# Shaping a nanobody against a Bacillales nucleotidyl transferase domain

The starting design is a 124-residue nanobody that, as modelled, has no settled way of sitting on its target, a polymerase nucleotidyl transferase domain-containing protein from Bacillales. All structures and outcomes here are computed predictions, untested by experiment.

Target sequence: MEPEHIDFFIFGSYLYSVNPNDVDLIVIYDSHIYNGTNIFYECFKLINLIEETLGLPVDVTYLSIDEEIETQFVKIVEAKSINDIFNIGINHCK

Starting design: QVQLVESGGGLVQAGGSLRLSCAASGFTVSNYLMAWFRRAPGKEREFVAAITRRSGSTYYTDSVKGRFTISRDHAKNTVSLQMNSLRPEDTAVYYCARFPGPSDQGEGGPPIYWGQGTRVTVSA

Residues are numbered sequentially along each chain, without an antibody numbering scheme. Each step makes one mutation in the baseline, the best design so far, within one of the binding loops CDR1, CDR2 and CDR3.

Step 1. R54H replaces a long, positively charged arginine in CDR2 with histidine. With no reliable pose, Arg54 has no contacts to speak of. The modelled interface deteriorates, and arginine stays. The mutant has no settled position either, so contacts cannot explain the difference.

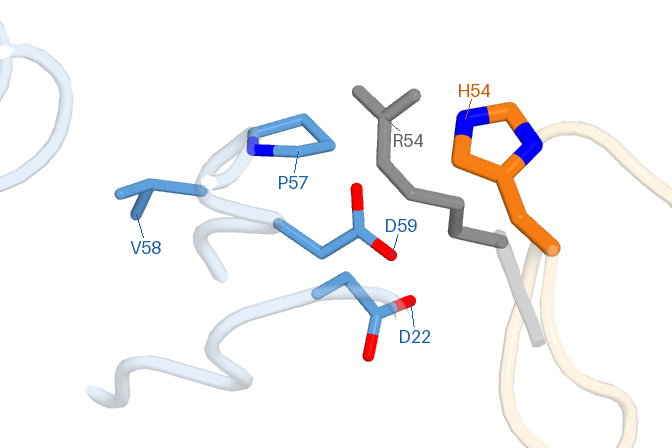
R54H near target Asp22, Pro57, Val58 and Asp59, with the old side chain in gray, the new one in orange and target residues in blue. Each close-up shows one of several predicted models, with close polar atoms joined by dashes; the text goes by what most predictions agree on, which may be fewer bonds.

Step 2. S103Y puts a large aromatic ring in CDR3, where the small Ser103 has no defined partner. The modelled interface improves, and this becomes the baseline. The nanobody now adopts a credible pose, with Tyr103 grazing target Phe40, though so light a touch hardly explains the gain.

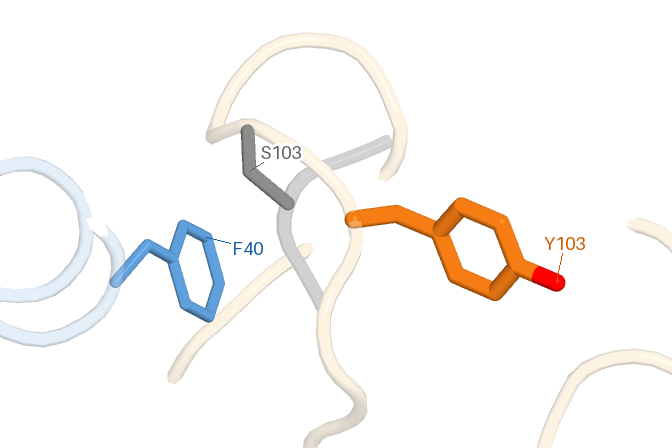
S103Y beside target Phe40.

Step 3. P100G exchanges a rigid CDR3 proline, which rests against target Tyr62, for glycine. The modelled interface improves greatly, and the mutation is carried forward. Gly100 makes a backbone-to-backbone hydrogen bond with Tyr62, while binder Arg54 loses a salt bridge to target Asp59. Glycine is flexible and has no side chain, which probably lets the two backbones approach and pair.

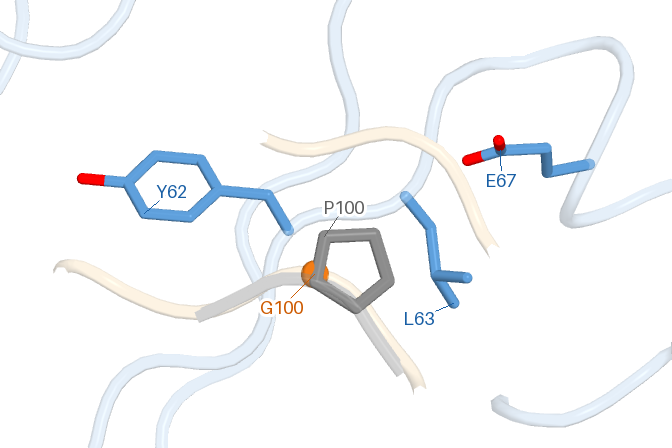
P100G with target Tyr62, Leu63 and Glu67.

Step 4. P110G makes the same exchange further along CDR3, where Pro110 lies against target Tyr29, Gly36 and Tyr62. The modelled interface holds about level, so the baseline keeps proline. Gly110 only brushes Tyr29 and Gly36, but new hydrogen bonds run from the backbone of binder Gly106 to target Thr37, and from that of binder Gly109 to target Tyr29 and Gly36. These may offset the lost packing.

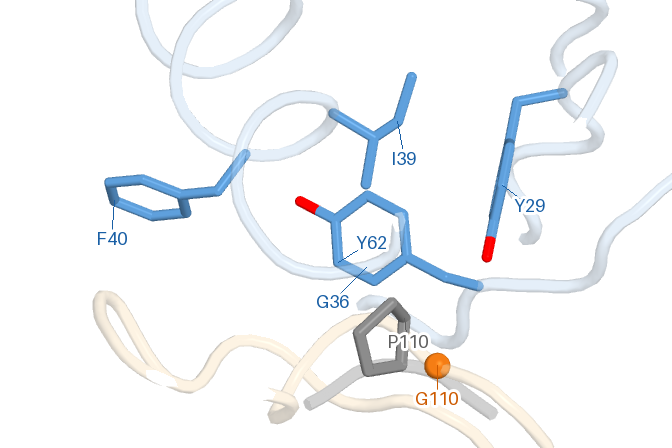
P110G among target Tyr29, Gly36, Ile39, Phe40 and Tyr62.

Step 5. I112R brings a positive charge to the end of CDR3. Ile112 packs against target Leu63 and Glu67 and has a backbone hydrogen bond to the latter. The modelled interface deteriorates sharply, and the nanobody no longer finds a reliable pose. Despite the nearby glutamate, this spot seems to need a compact hydrophobic side chain.

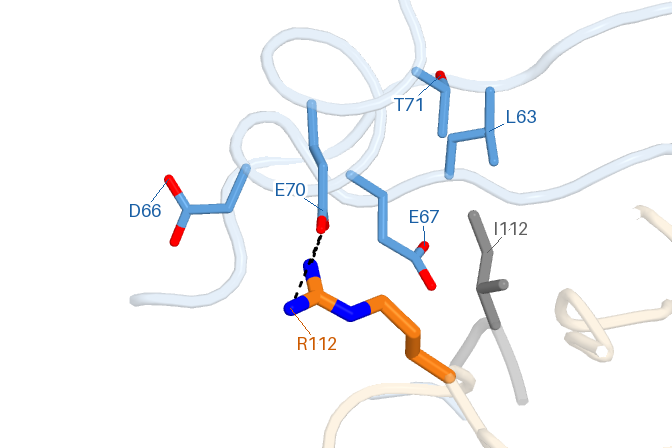
I112R near target Leu63, Glu67, Glu70 and Thr71.

Step 6. L33P places proline in CDR1, where Leu33 leans on target Phe73. The result is a large deterioration of the modelled interface. Pro33 contacts target Thr61 instead. Binder Arg53 gains a backbone hydrogen bond to target Asp59, but binder Phe99 and Asp104 come away from target Thr71 and Phe40, respectively. Proline probably cannot reproduce leucine's fit against the aromatic ring, and may also strain the backbone.

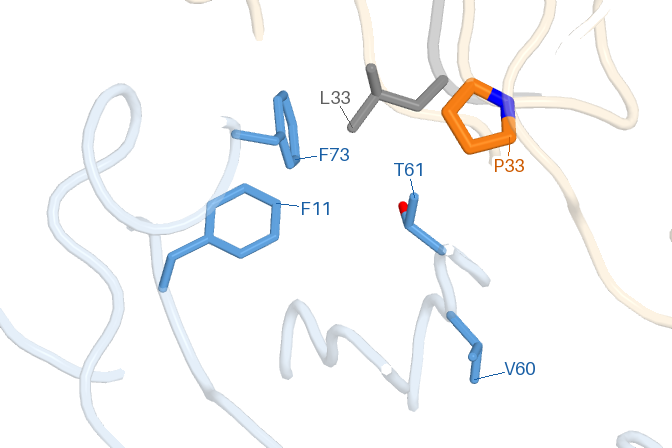
L33P with target Phe11, Val60, Thr61 and Phe73.

Step 7. Y59S swaps a CDR2 tyrosine that sits against target Phe11 for a small polar residue. Here the modelled interface deteriorates. Ser59 just reaches target Val77, and binder Phe99 and Asp104 lose the same contacts as in step 6. Serine is likely too short to cover this hydrophobic patch.

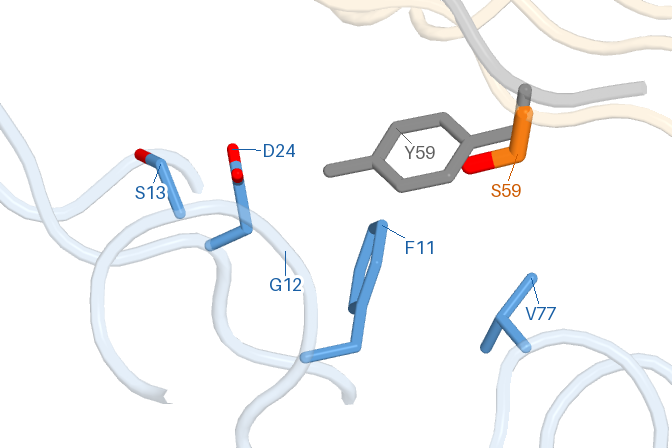
Y59S near target Phe11, Gly12, Asp24 and Val77.

Step 8. P102Q substitutes a flexible, polar glutamine for a CDR3 proline that skims target Phe40, Val60 and Tyr62. Little changes in the modelled interface, and Pro102 stays. Glutamine skims the same three residues, suggesting that this loosely engaged position does not depend on proline's rigidity.

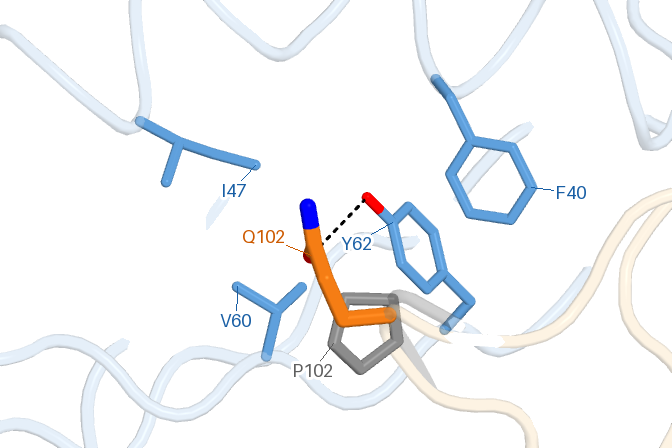
P102Q with target Phe40, Ile47, Val60 and Tyr62.

Step 9. T52I makes a CDR2 residue more hydrophobic at a point where Thr52 meets target Phe11. The modelled interface is essentially unchanged, so the baseline stands. Ile52 meets Phe11 too, while binder Asp104 loses its contact with target Phe40. Both side chains branch close to the backbone and may offer the ring a similar surface.

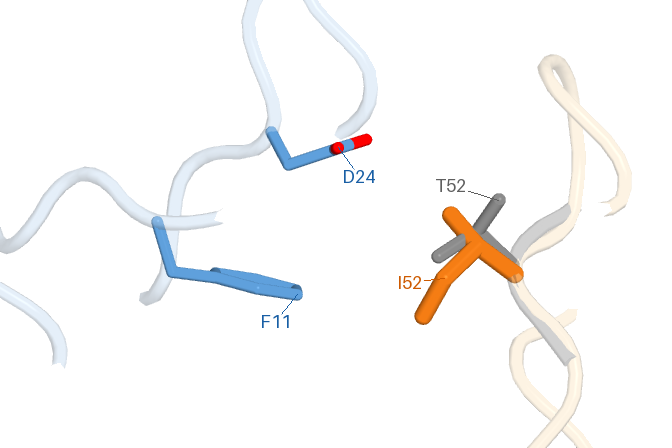
T52I beside target Phe11 and Asp24.

Step 10. G100V adds a branched side chain where Gly100 of CDR3 pairs with the backbone of target Tyr62. The modelled interface deteriorates severely. Yet the hydrogen bond survives, Val100 packs against Tyr62, and binder Gln105 reaches target Phe40. Meanwhile, binder Phe99 leaves target Thr71 and binder Pro110 leaves target Gly36. The hydrogen bond alone is apparently not enough: the loop may also need glycine's small size or backbone freedom.

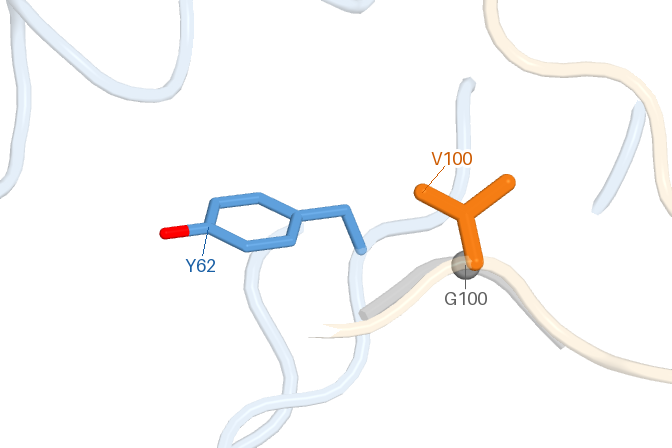
G100V beside target Tyr62.

Step 11. G100W tries the largest side chain in place of the same glycine, with its backbone bond to target Tyr62. Again the modelled interface deteriorates greatly, and Gly100 stays. Trp100 lies against target Gly36, Ile39 and Tyr62, but the hydrogen bond is gone, as are the contacts of binder Phe99 with target Thr71 and binder Asp104 with target Phe40. Proline, valine and tryptophan all trail glycine badly, which suggests that bulk here keeps the loop from seating.

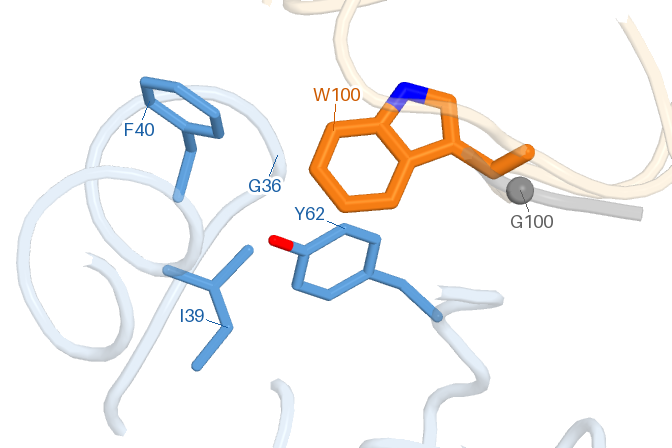
G100W among target Gly36, Ile39, Phe40 and Tyr62.

Step 12. P111E introduces a negative charge in CDR3, where Pro111 lightly touches target Glu67. The modelled interface improves, giving a new baseline. Glu111 itself only grazes target Tyr29 and Glu67. Elsewhere, binder Pro102 settles onto target Val60 and binder Tyr103 onto target Thr37 and Phe40, while binder Phe99 and Asp104 release target Thr71 and Phe40. The benefit is probably indirect, with the removal of proline letting the loop rearrange.

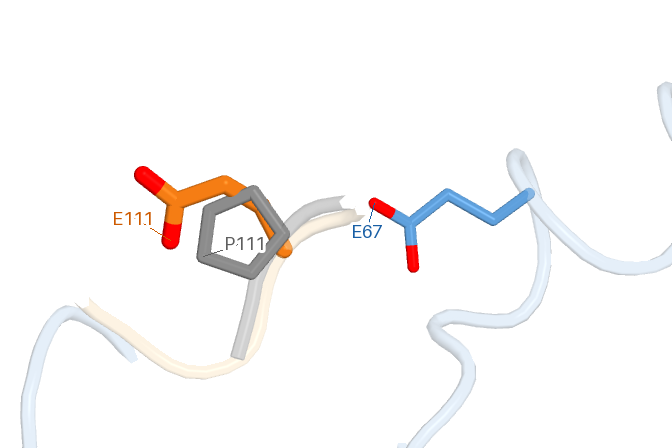
P111E beside target Glu67.

Step 13. L33W replaces the CDR1 leucine that contacts target Phe73 with tryptophan. A steep deterioration of the modelled interface follows. Trp33 spreads over target Phe11, Asp24, Ile26, Asp59, Val60, Thr61 and Phe73, and hydrogen bonds to Asp59. However, binder Thr52 loses target Phe11, and binder Pro110 loses target Ile39 and Phe40. The big ring may act as a wedge, gathering contacts while disturbing the fit of other loops.

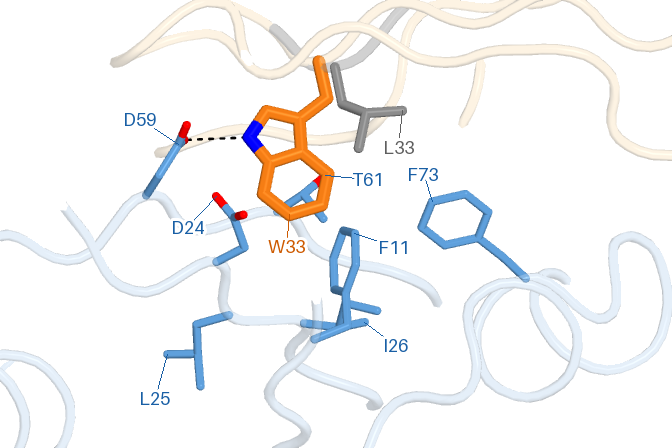
L33W among target Phe11, Asp24, Ile26, Asp59, Thr61 and Phe73.

Step 14. I112H puts a polar ring in place of the CDR3 isoleucine that rests on target Leu63 and Glu67. The modelled interface deteriorates heavily. His112 still touches Glu67, but loses both Leu63 and the backbone hydrogen bond to Glu67. Binder Pro102 and Pro110 also part from target Val60 and Tyr29. Together with the arginine result, this suggests that isoleucine's hydrophobic fit anchors much of the loop.

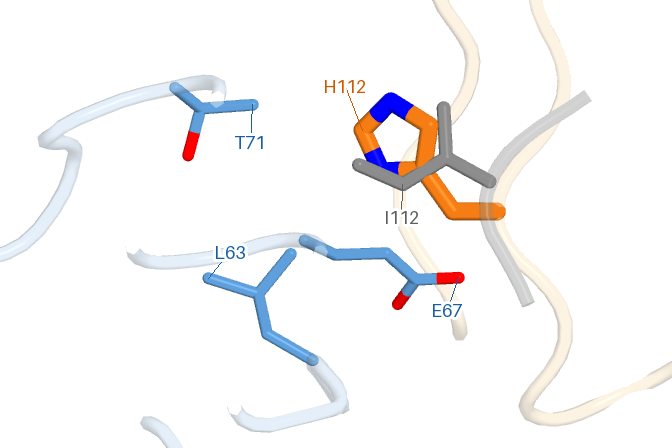
I112H near target Leu63, Glu67 and Thr71.

Step 15. Y59K gives CDR2 a lysine where Tyr59 now contacts target Phe11 and Val77. The modelled interface stays much as it was, and tyrosine is retained. Lys59 lies along target Ile76 and Val77. Its long carbon chain can plausibly supply the nonpolar surface that serine lacks, so reach may matter more than an aromatic ring.

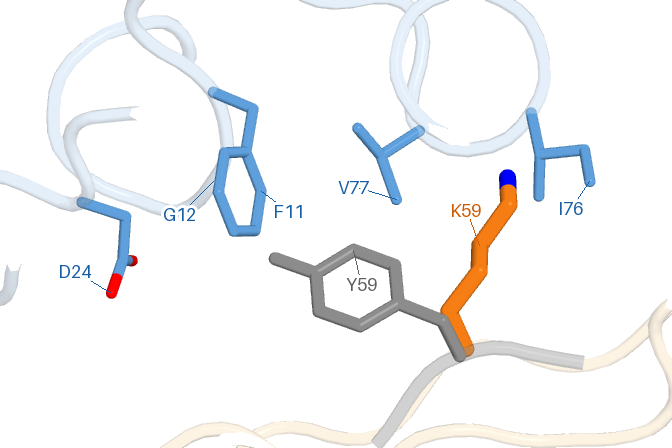
Y59K with target Phe11, Ile76 and Val77.

Step 16. Y103H uses a smaller ring in CDR3, where Tyr103 packs against target Thr37 and Phe40. There is no appreciable change in the modelled interface, and the baseline keeps tyrosine. His103 makes no lasting contact with the target, so tyrosine's packing seems dispensable. A larger residue than serine may help by influencing the loop's shape, but the contacts do not settle this.

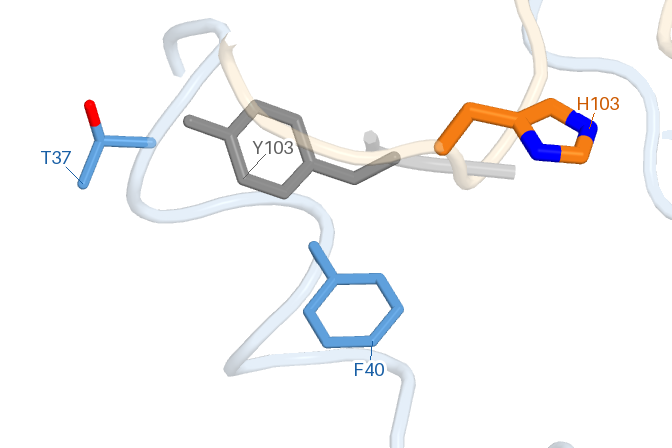
Y103H beside target Thr37 and Phe40.

The best design is the baseline from step 12, carrying S103Y, P100G and P111E, all in CDR3. Its modelled interface is greatly improved over the start, although the prediction is only moderately confident.

Final design: QVQLVESGGGLVQAGGSLRLSCAASGFTVSNYLMAWFRRAPGKEREFVAAITRRSGSTYYTDSVKGRFTISRDHAKNTVSLQMNSLRPEDTAVYYCARFGGPYDQGEGGPEIYWGQGTRVTVSA

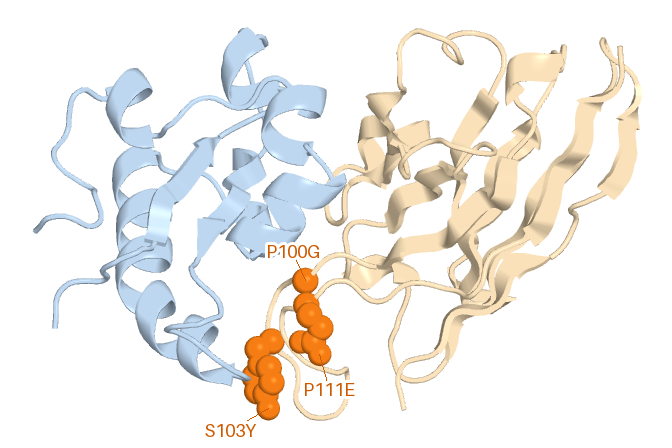
The final complex, with the target in pale blue, the binder in pale orange and the side chains that differ from the start as orange spheres.

What does this target want from a binder? The predictions favor a CDR3 that lies closely along the target strand containing Tyr62. On the binder, that means glycine at 100 for backbone pairing, isoleucine at 112 against target Leu63 and Glu67, and, in CDR1, a medium-sized leucine at 33 against target Phe73. Binder position 59 favors a side chain long enough to reach the hydrophobic patch of target Phe11, Ile76 and Val77. Glutamate is preferred to proline at binder position 111, either tyrosine or histidine serves at 103, and 52, 102 and 110 each tolerate the one alternative tried.

Other modelled contacts complete the interface, though their individual worth is untested in this pose. Binder Phe99 covers target Thr61, Leu63 and Phe73, and the nanobody's framework aromatics Phe37, Phe47 and Trp114 meet the target's helical surface at Thr71, Phe73 and Ile76. Binder Arg45 and Arg53 form salt bridges with target Glu70 and Asp59, respectively, and binder Arg54 adds a backbone hydrogen bond to that aspartate.

The predictions argue against bulk at binder position 100, arginine or histidine at 112, proline or tryptophan at 33, and a short serine at 59. Above all, they favor side chains that let the loops fit together on the target, even when a larger one would make more contacts of its own.